Client: My target is the uncharacterized Mycobacterium tuberculosis protein MT0529: MSRPQVELLTRAGCAICVRVAEQLAELSSELGFDMMTIDVDVAASTGNPGLRAEFGDRLPVVLLDGREHSYWEVDEHRLRADIARSTFGSPPDKRLP

The starting antibody Fv is: VH: QVQLQESGPGLVKPSETLSLTCTVSGFSVNNGIWHWVRQAPGKGLEWLGVIVQSPVTQYNTPFTSRLTISVDTSKNQFSLKLSSVTAADTAVYYCARSLSRAFDHWGQGTLVTVSS VL: EIVLTQSPDFQSVTPKEKVTITCRASQSVSDYLHWYQQKPDQSPKLLIKHISELASGIPSRFSGSGSGTDFTLTINSLEAEDAATYYCQQYKDLLSTFGQGTKLEIK

Co-folded model of the target and the binder:
Amino acid sequence: MSRPQVELLTRAGCAICVRVAEQLAELSSELGFDMMTIDVDVAASTGNPGLRAEFGDRLPVVLLDGREHSYWEVDEHRLRADIARSTFGSPPDKRLP
Amino acid sequence: QVQLQESGPGLVKPSETLSLTCTVSGFSVNNGIWHWVRQAPGKGLEWLGVIVQSPVTQYNTPFTSRLTISVDTSKNQFSLKLSSVTAADTAVYYCARSLSRAFDHWGQGTLVTVSS
Amino acid sequence: EIVLTQSPDFQSVTPKEKVTITCRASQSVSDYLHWYQQKPDQSPKLLIKHISELASGIPSRFSGSGSGTDFTLTINSLEAEDAATYYCQQYKDLLSTFGQGTKLEIK
């Protein structure tokens, strides 16, 4: 099973991004997910403008496995639940043949 | 267990750049929150700044123009560069980790003297 | 900038005494107030975190209390090994600061 991937979209000079990054780093160690930060301006200047185009107006943005999970803050309760389901799997569906 | 150790030159000439490295063992540098703190001889502790991952940093206000903190993932290290040093930058420099915003692990400290 | 002011700067103490050190913040720091012990020629050591929570391995003679802007570190029965300098630290927001320190010496 691959580890859950959490990306923090950020920009230089973003004070809120520091607080969110600190929170995610501690959770990454506790919950066992991989964490990566992406500067959307650097990404755009190096040929990947999509992240800034979609998310640049509401940084910081937290992505879980490539999909927006929260912005401006970490939704910690929901992140813990989603990581737990991803890591340990969903209960089997007993109604299927 | 987490261990931190500072390394770098103990003597730096005025106007040059002070450069230190903190080697982290027992914990991945990518999952931590890393700080530099200094203490001038006979004085108190002064927080310099924090890094989570490059480029997510915050520097104490007096140092915003001179301080750079960075991470080298391949060596499991983070580092400090302080440019344009003067005698006022003579201090013991500590690296530290925070957890829940408390500094729960500290390096042993390294004295850097700024002198001609 | 949040300034932390400790009292006293220096205190000469006798073993077995109860010792009280105060830390006053220039503005509320919520529960992001921590205490460190630094013995001569050693690194600081985390003593108390979040006002009153003892760090791992810290003897129960140490306690912390307070709220808002006024905080206290108490040593209920001083041991000779407690001779050290004590610092409070806040990290409420983006910029952490330390108090100026309180040095305890044994009489």
């Amino acid at each position: 099973m691959s580890r859950p991937q959490v990306e923090l979209l950020t920009r230089a000079g973003c004070a809120i991004c520091v607080r969110v990054a600190e929170q995610l780093a501690e959770l990454s160690s506790e919950l066992g997910f991989d964490m990566m930060t992406i500067d959307v301006d650097v990404a755009a200047s190096t040929g990947n403008p999509g992240l800034r185009a979609e998310f640049g107006d509401r940084l910081p943005v937290v992505l879980l496995d490539g999909r927006e999970h929260s912005y401006w803050e970490v939704d910690e309760h929901r992140l813990r639940a989603d990581i737990a389901r991803s890591t340990f799997g969903s209960p089997p569906d007993k109604r299927l043949p | 267990q987490v261990q931190l150790q500072e390394s770098g030159p103990g003597l730096v000439k005025p106007s040059e750049t002070l450069s230190l490295t903190c080697t982290v063992s027992g914990f991945s540098v990518n999952n931590g929150i890393w700080h530099w703190v200094r203490q001038a001889p006979g004085k108190g502790l002064e927080w310099l700044g924090v890094i989570v991952q490059s480029p997510v940093t915050q520097y104490n206000t007096p140092f915003t123009s001179r301080l750079t903190i960075s991470v080298d993932t391949s060596k499991n290290q983070f580092s400090l560069k302080l440019s344009s040093v003067t005698a006022a930058d003579t201090a013991v420099y500590y690296c530290a980790r925070s957890l829940s915003r408390a500094f729960d692990h500290w390096g042993q400290g390294t004295l850097v003297t700024v002198s001609s | 900038e949040i300034v932390l002011t400790q009292s006293p700067d220096f205190q000469s103490v006798t073993p077995k005494e109860k010792v009280t050190i105060t830390c006053r913040a220039s503005q509320s720091v919520s529960d992001y107030l921590h205490w460190y012990q630094q013995k001569p020629d050693q690194s600081p050591k985390l003593l108390i975190k979040h006002i009153s929570e003892l760090a791992s391995g810290i003897p129960s003679r140490f306690s912390g209390s307070g709220s808002g802007t006024d905080f206290t570190l108490t040593i209920n029965s001083l041991e000779a090994e407690d001779a050290a300098t004590y610092y409070c630290q806040q990290y409420k927001d983006l910029l952490s600061t330390f108090g100026q320190g309180t040095k305890l010496e044994i009489k």

How does it sit?

Consultant: Every structure and binding outcome here is computed, not measured. Numbering is sequential along each chain. HC and LC mark the binder's heavy and light chains, and unmarked residues are the target's.

The Fv lies along a target helix. HC V52 and HC V56 cover a hydrophobic patch around V18 and A21, while HC I33 rests against the acidic E22 and E26. HC F27 meets S29, LC CDR3 gathers around R19, and HC CDR2 reaches the strand carrying M35 and T37.

Client: HC Q53 hydrogen-bonds to the M35 backbone and touches T37. With HC Q53G, does the binder hold on any differently?

Consultant: Yes, it is predicted to hold slightly better. Glycine makes no lasting contact, but HC S54 settles against M35 and M36, and HC I33 reaches A25. Removing the side chain may let its neighbours sit closer. This becomes the parent sequence.

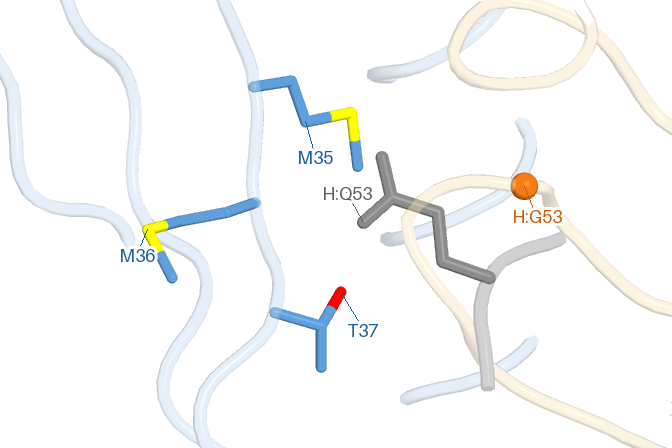
HC Q53G near M35, M36 and T37, with the old side chain gray, the new orange and target residues blue. In every panel, a dashed line is a polar contact in that particular model; the description keeps to bonds found in a majority of the models.

Client: HC F27 touches S29, HC N31 hydrogen-bonds to S28, and HC I33 spans E22, A25 and E26. I need to at least match the parent sequence. Does combining HC F27L, HC N31I and HC I33Y clear that bar?

Consultant: No, it is predicted to fall far short, with no reliable placement on the target. Tyrosine may be too bulky against the helix, though any of these substitutions could be responsible.

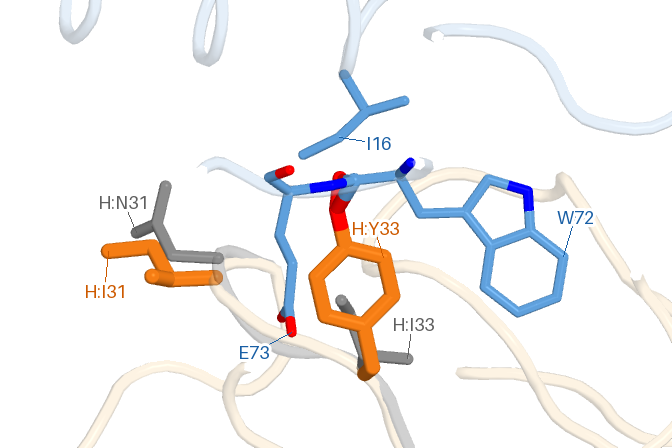
HC I33Y and HC N31I with I16, W72 and E73, the old binder overlaid on the new pose.

Client: HC N31 bonds to S28, HC V56 covers V18, A21 and T37, and the HC S100 backbone bonds to E26. How would HC N31S, HC V56L and HC S100N fare?

Consultant: Likely worse than the parent sequence. The serine's backbone bonds to S29, the asparagine keeps the E26 bond, and the leucine shifts to C17 and V18. Lost packing at A21, A25 and M35 suggests a looser fit.

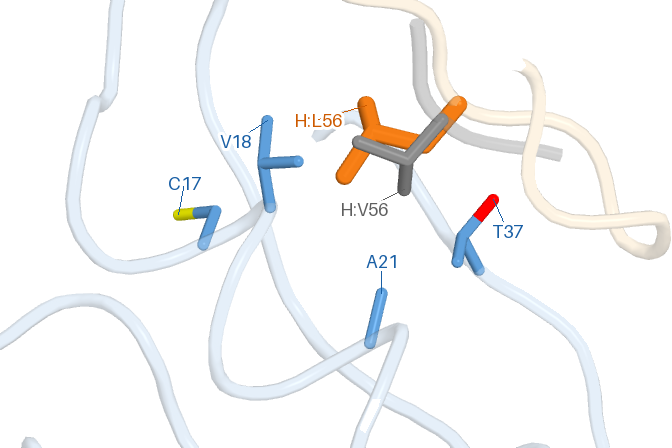
HC V56L with C17, V18, A21 and T37.

Client: HC P55 grazes T37, HC R101 forms a salt bridge with E22, and LC L94 contacts A15, V18 and R19. Are HC P55V, HC R101K and LC L94W likely to strengthen binding?

Consultant: No, they are predicted to be neutral and are not kept. Valine meets T37 and bonds to it through its backbone, lysine preserves the bridge, and tryptophan covers V18, R19 and E22. HC S54 loses its strand packing, so gains and losses may cancel.

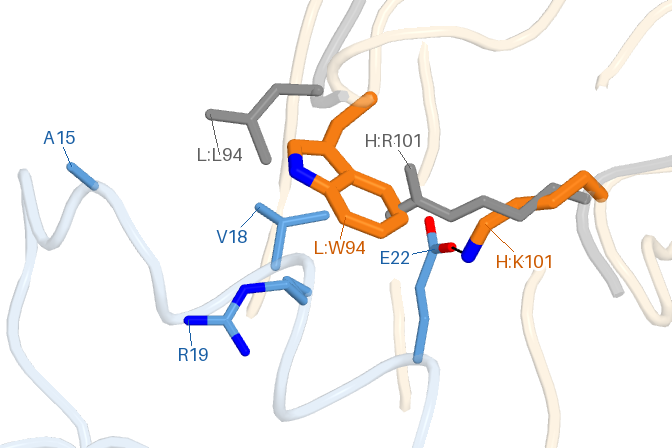
LC L94W and HC R101K with A15, V18, R19 and E22.

Client: HC I33 lies across E22, A25 and E26. Is the HC I33P variant predicted to be the better binder?

Consultant: No, far worse, and no dependable pose emerges. This lone substitution marks the position as sensitive. Proline probably sacrifices isoleucine's packing, distorts the backbone, or both.

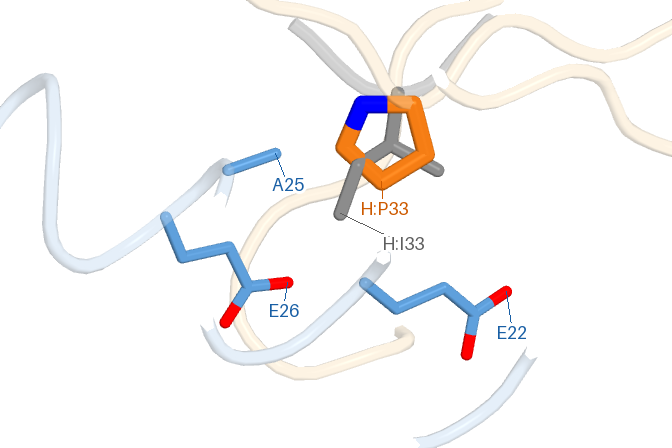
HC I33P with E22, A25 and E26.

Client: HC Q58 touches V18, HC R101 pairs with E22, and LC I51 has no regular partner. Do HC Q58E, HC R101G and LC I51T make a better binder?

Consultant: No, a worse one in the predictions. Glutamate still touches V18, while neither glycine nor threonine engages. Losing the bridge while adding negative charge may suit this acidic helix poorly, but the effects cannot be separated.

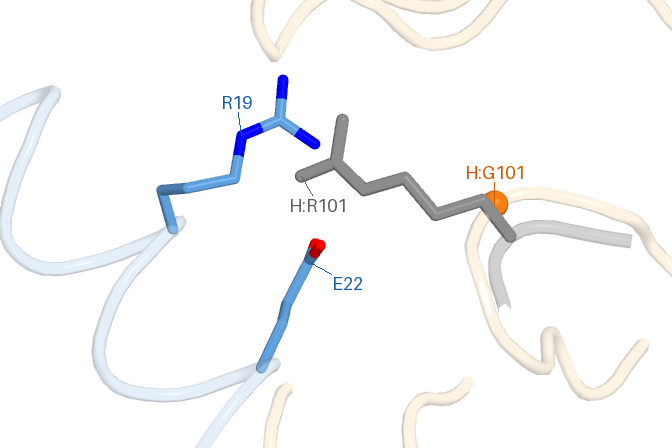
HC R101G with R19 and E22.

Client: HC V52 sits against A21 and E22, and LC Y91 hydrogen-bonds to E22. Do HC V52L and LC Y91H change the hold?

Consultant: Yes, the modelled hold is far weaker, and the pose is uncertain. Leucine may crowd the helix, or the shorter histidine may miss E22.

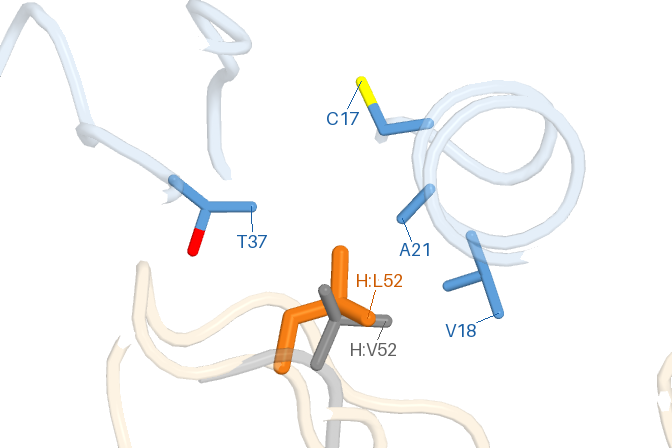
HC V52L with C17, V18, A21 and T37, the old binder overlaid on the new pose.

Client: HC S54 touches M35 and M36 and hydrogen-bonds to T37. HC V56 covers V18, A21 and T37, and HC S98 brushes E26. Is a variant with HC S54G, HC V56I and HC S98A at least as good?

Consultant: Yes, it is predicted to match the parent sequence, which stays. Isoleucine adds T10 and C17, alanine still brushes E26, and the new glycine lets go. A backbone bond from HC G53 to T37 may help compensate.

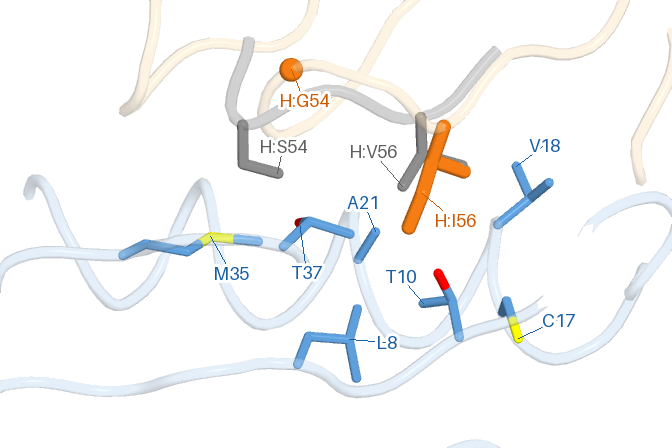
HC V56I and HC S54G with T10, C17, V18, A21, M35 and T37.

Client: HC V50 and HC T57 only skim E22 and V18, respectively, and the HC S100 backbone bonds to E26. Were the binder to carry HC V50I, HC T57W and HC S100K, how would it fare?

Consultant: Probably worse, though the prediction leaves doubt. Isoleucine reaches V18, tryptophan hardly engages, and lysine keeps the backbone bond without forming a salt bridge. Contacts lost at S28, M35 and A15 may outweigh the gains.

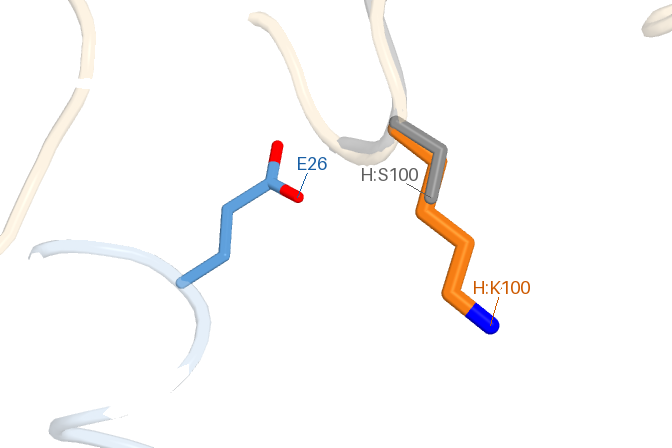
HC S100K with E26.

Client: LC L94 contacts A15, V18 and R19. Is LC L94Y likely to strengthen binding?

Consultant: No, the expected effect is neutral, so leucine stays. Tyrosine retains only A15, suggesting that packing on V18 and R19 from here is dispensable.

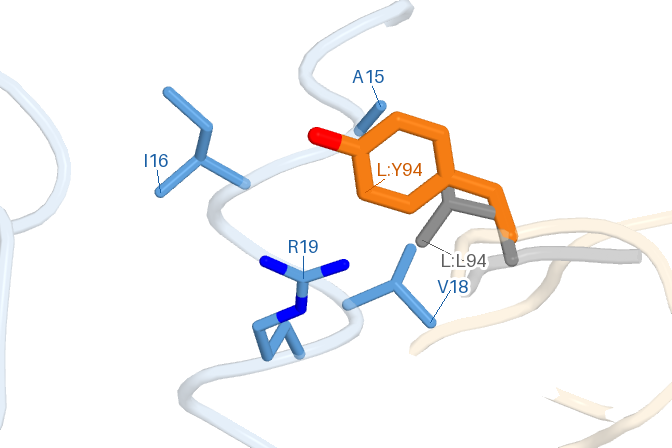
LC L94Y with A15, I16, V18 and R19.

Client: HC S54 engages M35, M36 and T37, and HC R101 bridges to E22. Is HC S54G with HC R101G predicted to be better?

Consultant: No, comparable, and neither is kept. The glycines only graze T37 and E26, respectively, while HC N31 gains a bond to the F33 backbone. The E22 bridge thus appears expendable here, perhaps because other contacts adjust.

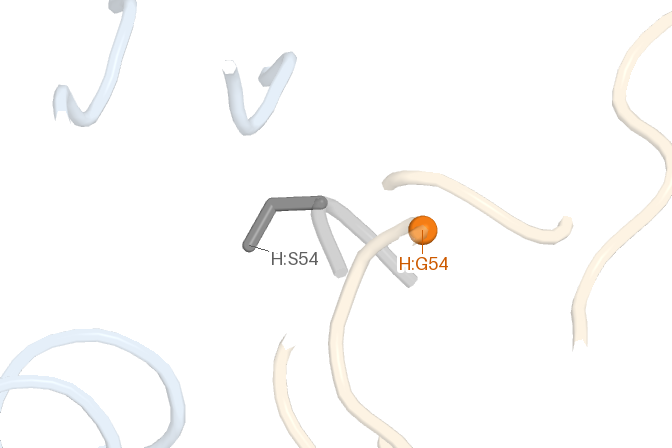
HC S54G, the old binder overlaid on the new pose, with no target residue close enough to draw.

Client: LC S30 has no stable contact, while LC L94 meets A15, V18 and R19. Do LC S30D and LC L94D make a better binder?

Consultant: Yes, the predictions say so, and both join the parent sequence. LC D30 remains unengaged, LC D94 touches A15, and LC Y91 gains packing on E22. Extra negative charge may complement R19, but neither aspartate forms a salt bridge, so the contacts leave the gain largely unexplained.

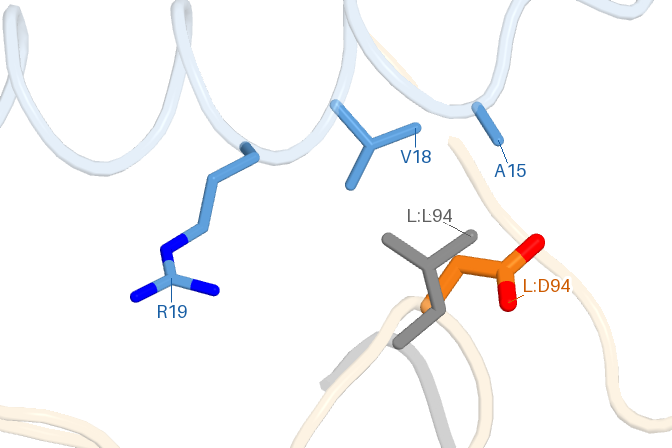
LC L94D with A15, V18 and R19.

Client: HC N31 bonds to S28, and HC R101 leans on R19 while pairing with E22. If we swap in HC N31T and HC R101W, does the hold change?

Consultant: Yes, it is predicted to weaken greatly, leaving no trustworthy pose. Since glycine can be tolerated in place of HC R101, tryptophan's bulk or the branched threonine seems a likelier cause than the lost bridge alone.

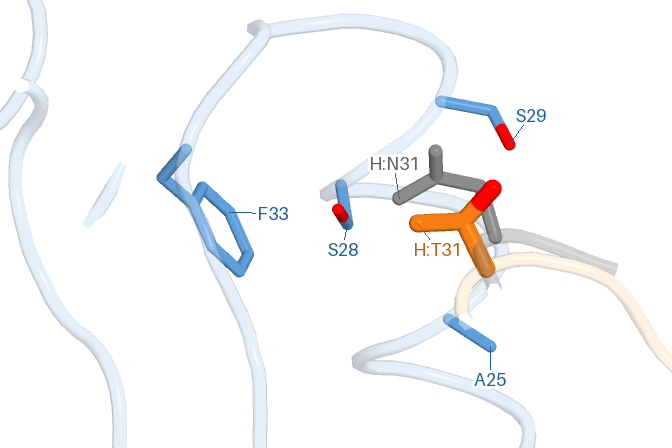
HC N31T with A25, S28, S29 and F33.

Client: HC S54 engages M35, M36 and T37, HC L99 rests on E26, and the HC S100 backbone bonds to E26. Do HC S54E, HC L99Y and HC S100K at least equal the parent sequence?

Consultant: Yes, they are predicted to surpass it, and all carry forward. Tyrosine keeps the E26 packing, and lysine adds a salt bridge to the backbone bond. Glutamate's backbone bonds to T37, and HC P55 gains T10, R11 and A12, although LC Y91 leaves E22. The new loop packing and the bridge, absent from the earlier lysine variant, plausibly both help.

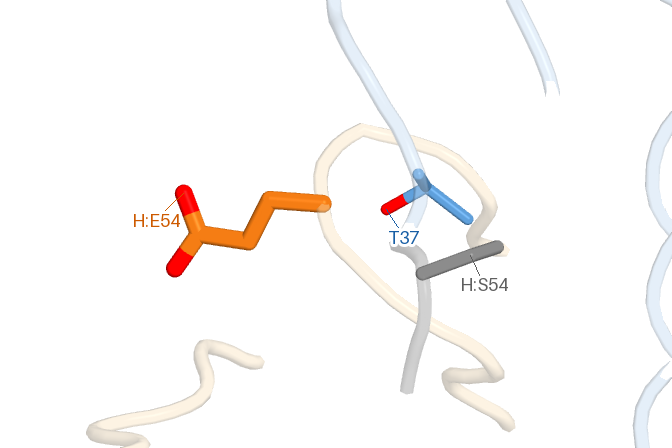
HC S54E with T37, the old binder overlaid on the new pose.

Client: HC G53 skims T37, the HC E54 backbone bonds to it, and HC R101 bridges to E22 beside the similarly charged R19. How would HC G53Q, HC E54G and HC R101Y fare?

Consultant: Likely worse. Glutamine bonds to M35 and T37, but glycine disengages and tyrosine only brushes E22 and E26. HC I33 loses A25, and HC P55 loses T10 and R11, so the restored glutamine may keep its neighbours from settling.

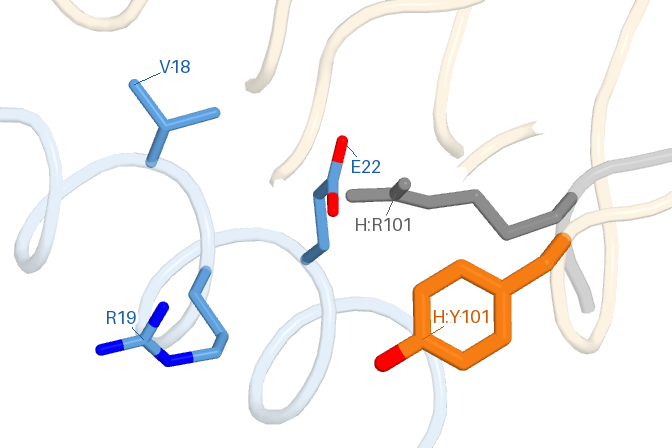
HC R101Y with V18, R19 and E22.

Client: HC P55 nestles against T10, R11, A12 and D39, while LC D93 scarcely reaches R19. Are HC P55R and LC D93E likely to strengthen binding?

Consultant: No, they are expected to weaken it. Arginine moves to V42 and glutamate finds no steady partner, although LC D94 now bridges to R19. A long, positive side chain may fit poorly beside R11.

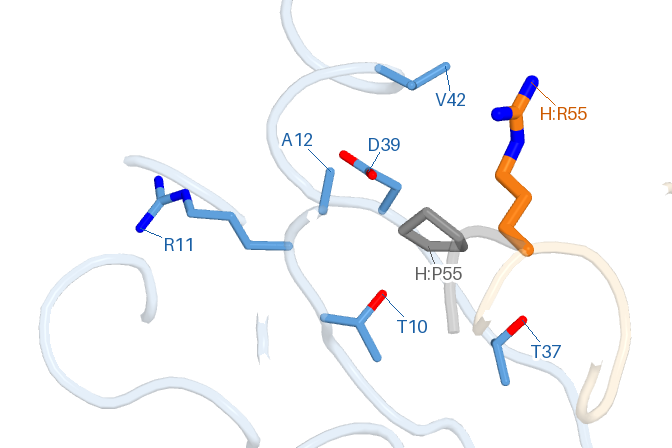
HC P55R with T10, R11, A12, T37, D39 and V42.

Client: HC E54 bonds to T37, and HC P55 occupies that T10, R11, A12 and D39 patch. Is HC E54G with HC P55G predicted to be better?

Consultant: No, comparable, so the parent sequence stands. HC G54 only grazes T37, but the HC G53 and HC G55 backbones bond to it. The more flexible loop may trade packing for hydrogen bonds.

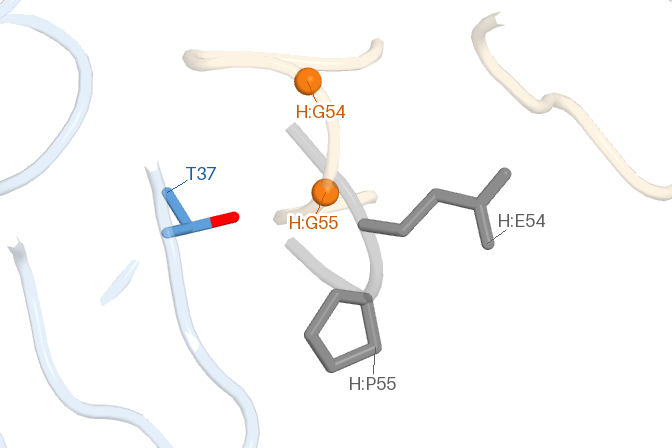
HC P55G and HC E54G with T37, the old binder overlaid on the new pose.

Client: Which design comes out best overall?

Consultant: The one carrying HC Q53G, HC S54E, HC L99Y, HC S100K, LC S30D and LC L94D. It is predicted to bind far better than the start, with a confidently modelled interface.

Its sequence is: VH: QVQLQESGPGLVKPSETLSLTCTVSGFSVNNGIWHWVRQAPGKGLEWLGVIVGEPVTQYNTPFTSRLTISVDTSKNQFSLKLSSVTAADTAVYYCARSYKRAFDHWGQGTLVTVSS VL: EIVLTQSPDFQSVTPKEKVTITCRASQSVDDYLHWYQQKPDQSPKLLIKHISELASGIPSRFSGSGSGTDFTLTINSLEAEDAATYYCQQYKDDLSTFGQGTKLEIK

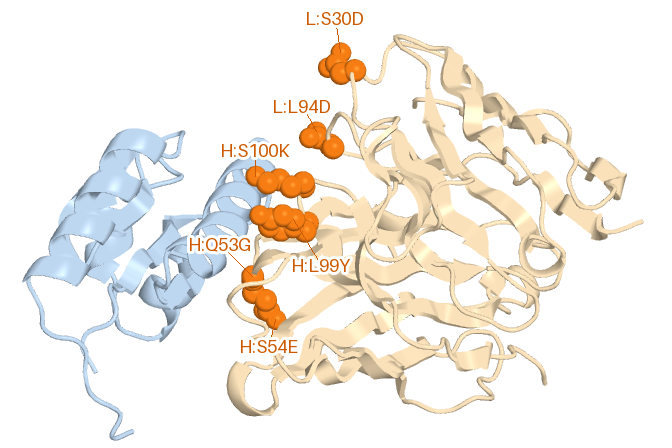
The final complex, with the target pale blue, the binder pale orange and side chains differing from the start as orange spheres.

Client: What does this target want from a binder?

Consultant: The predictions favor compact hydrophobic side chains along the helix: HC I33 over E22, A25 and E26, HC V52 on A21, and valine or isoleucine at HC position 56 against V18 and A21. HC F27 covers S29. At E26, they favor the packing of HC Y99 with the positive charge of HC K100, though neither is isolated. HC R101 pairs with E22 but is sometimes replaceable.

They also favor glycine at HC position 53, backbone bonding from that loop to T37, and HC P55 against T10 through A12, with glycine tolerated there. The LC K92 backbone holds R19, and aspartates at LC positions 30 and 94 help as a pair.

The clearest thing to avoid is HC I33P. On evidence from combined substitutions, the predictions also discourage replacing HC N31, enlarging HC I33 or HC V52, and putting arginine at HC position 55 or an aromatic residue at HC position 101.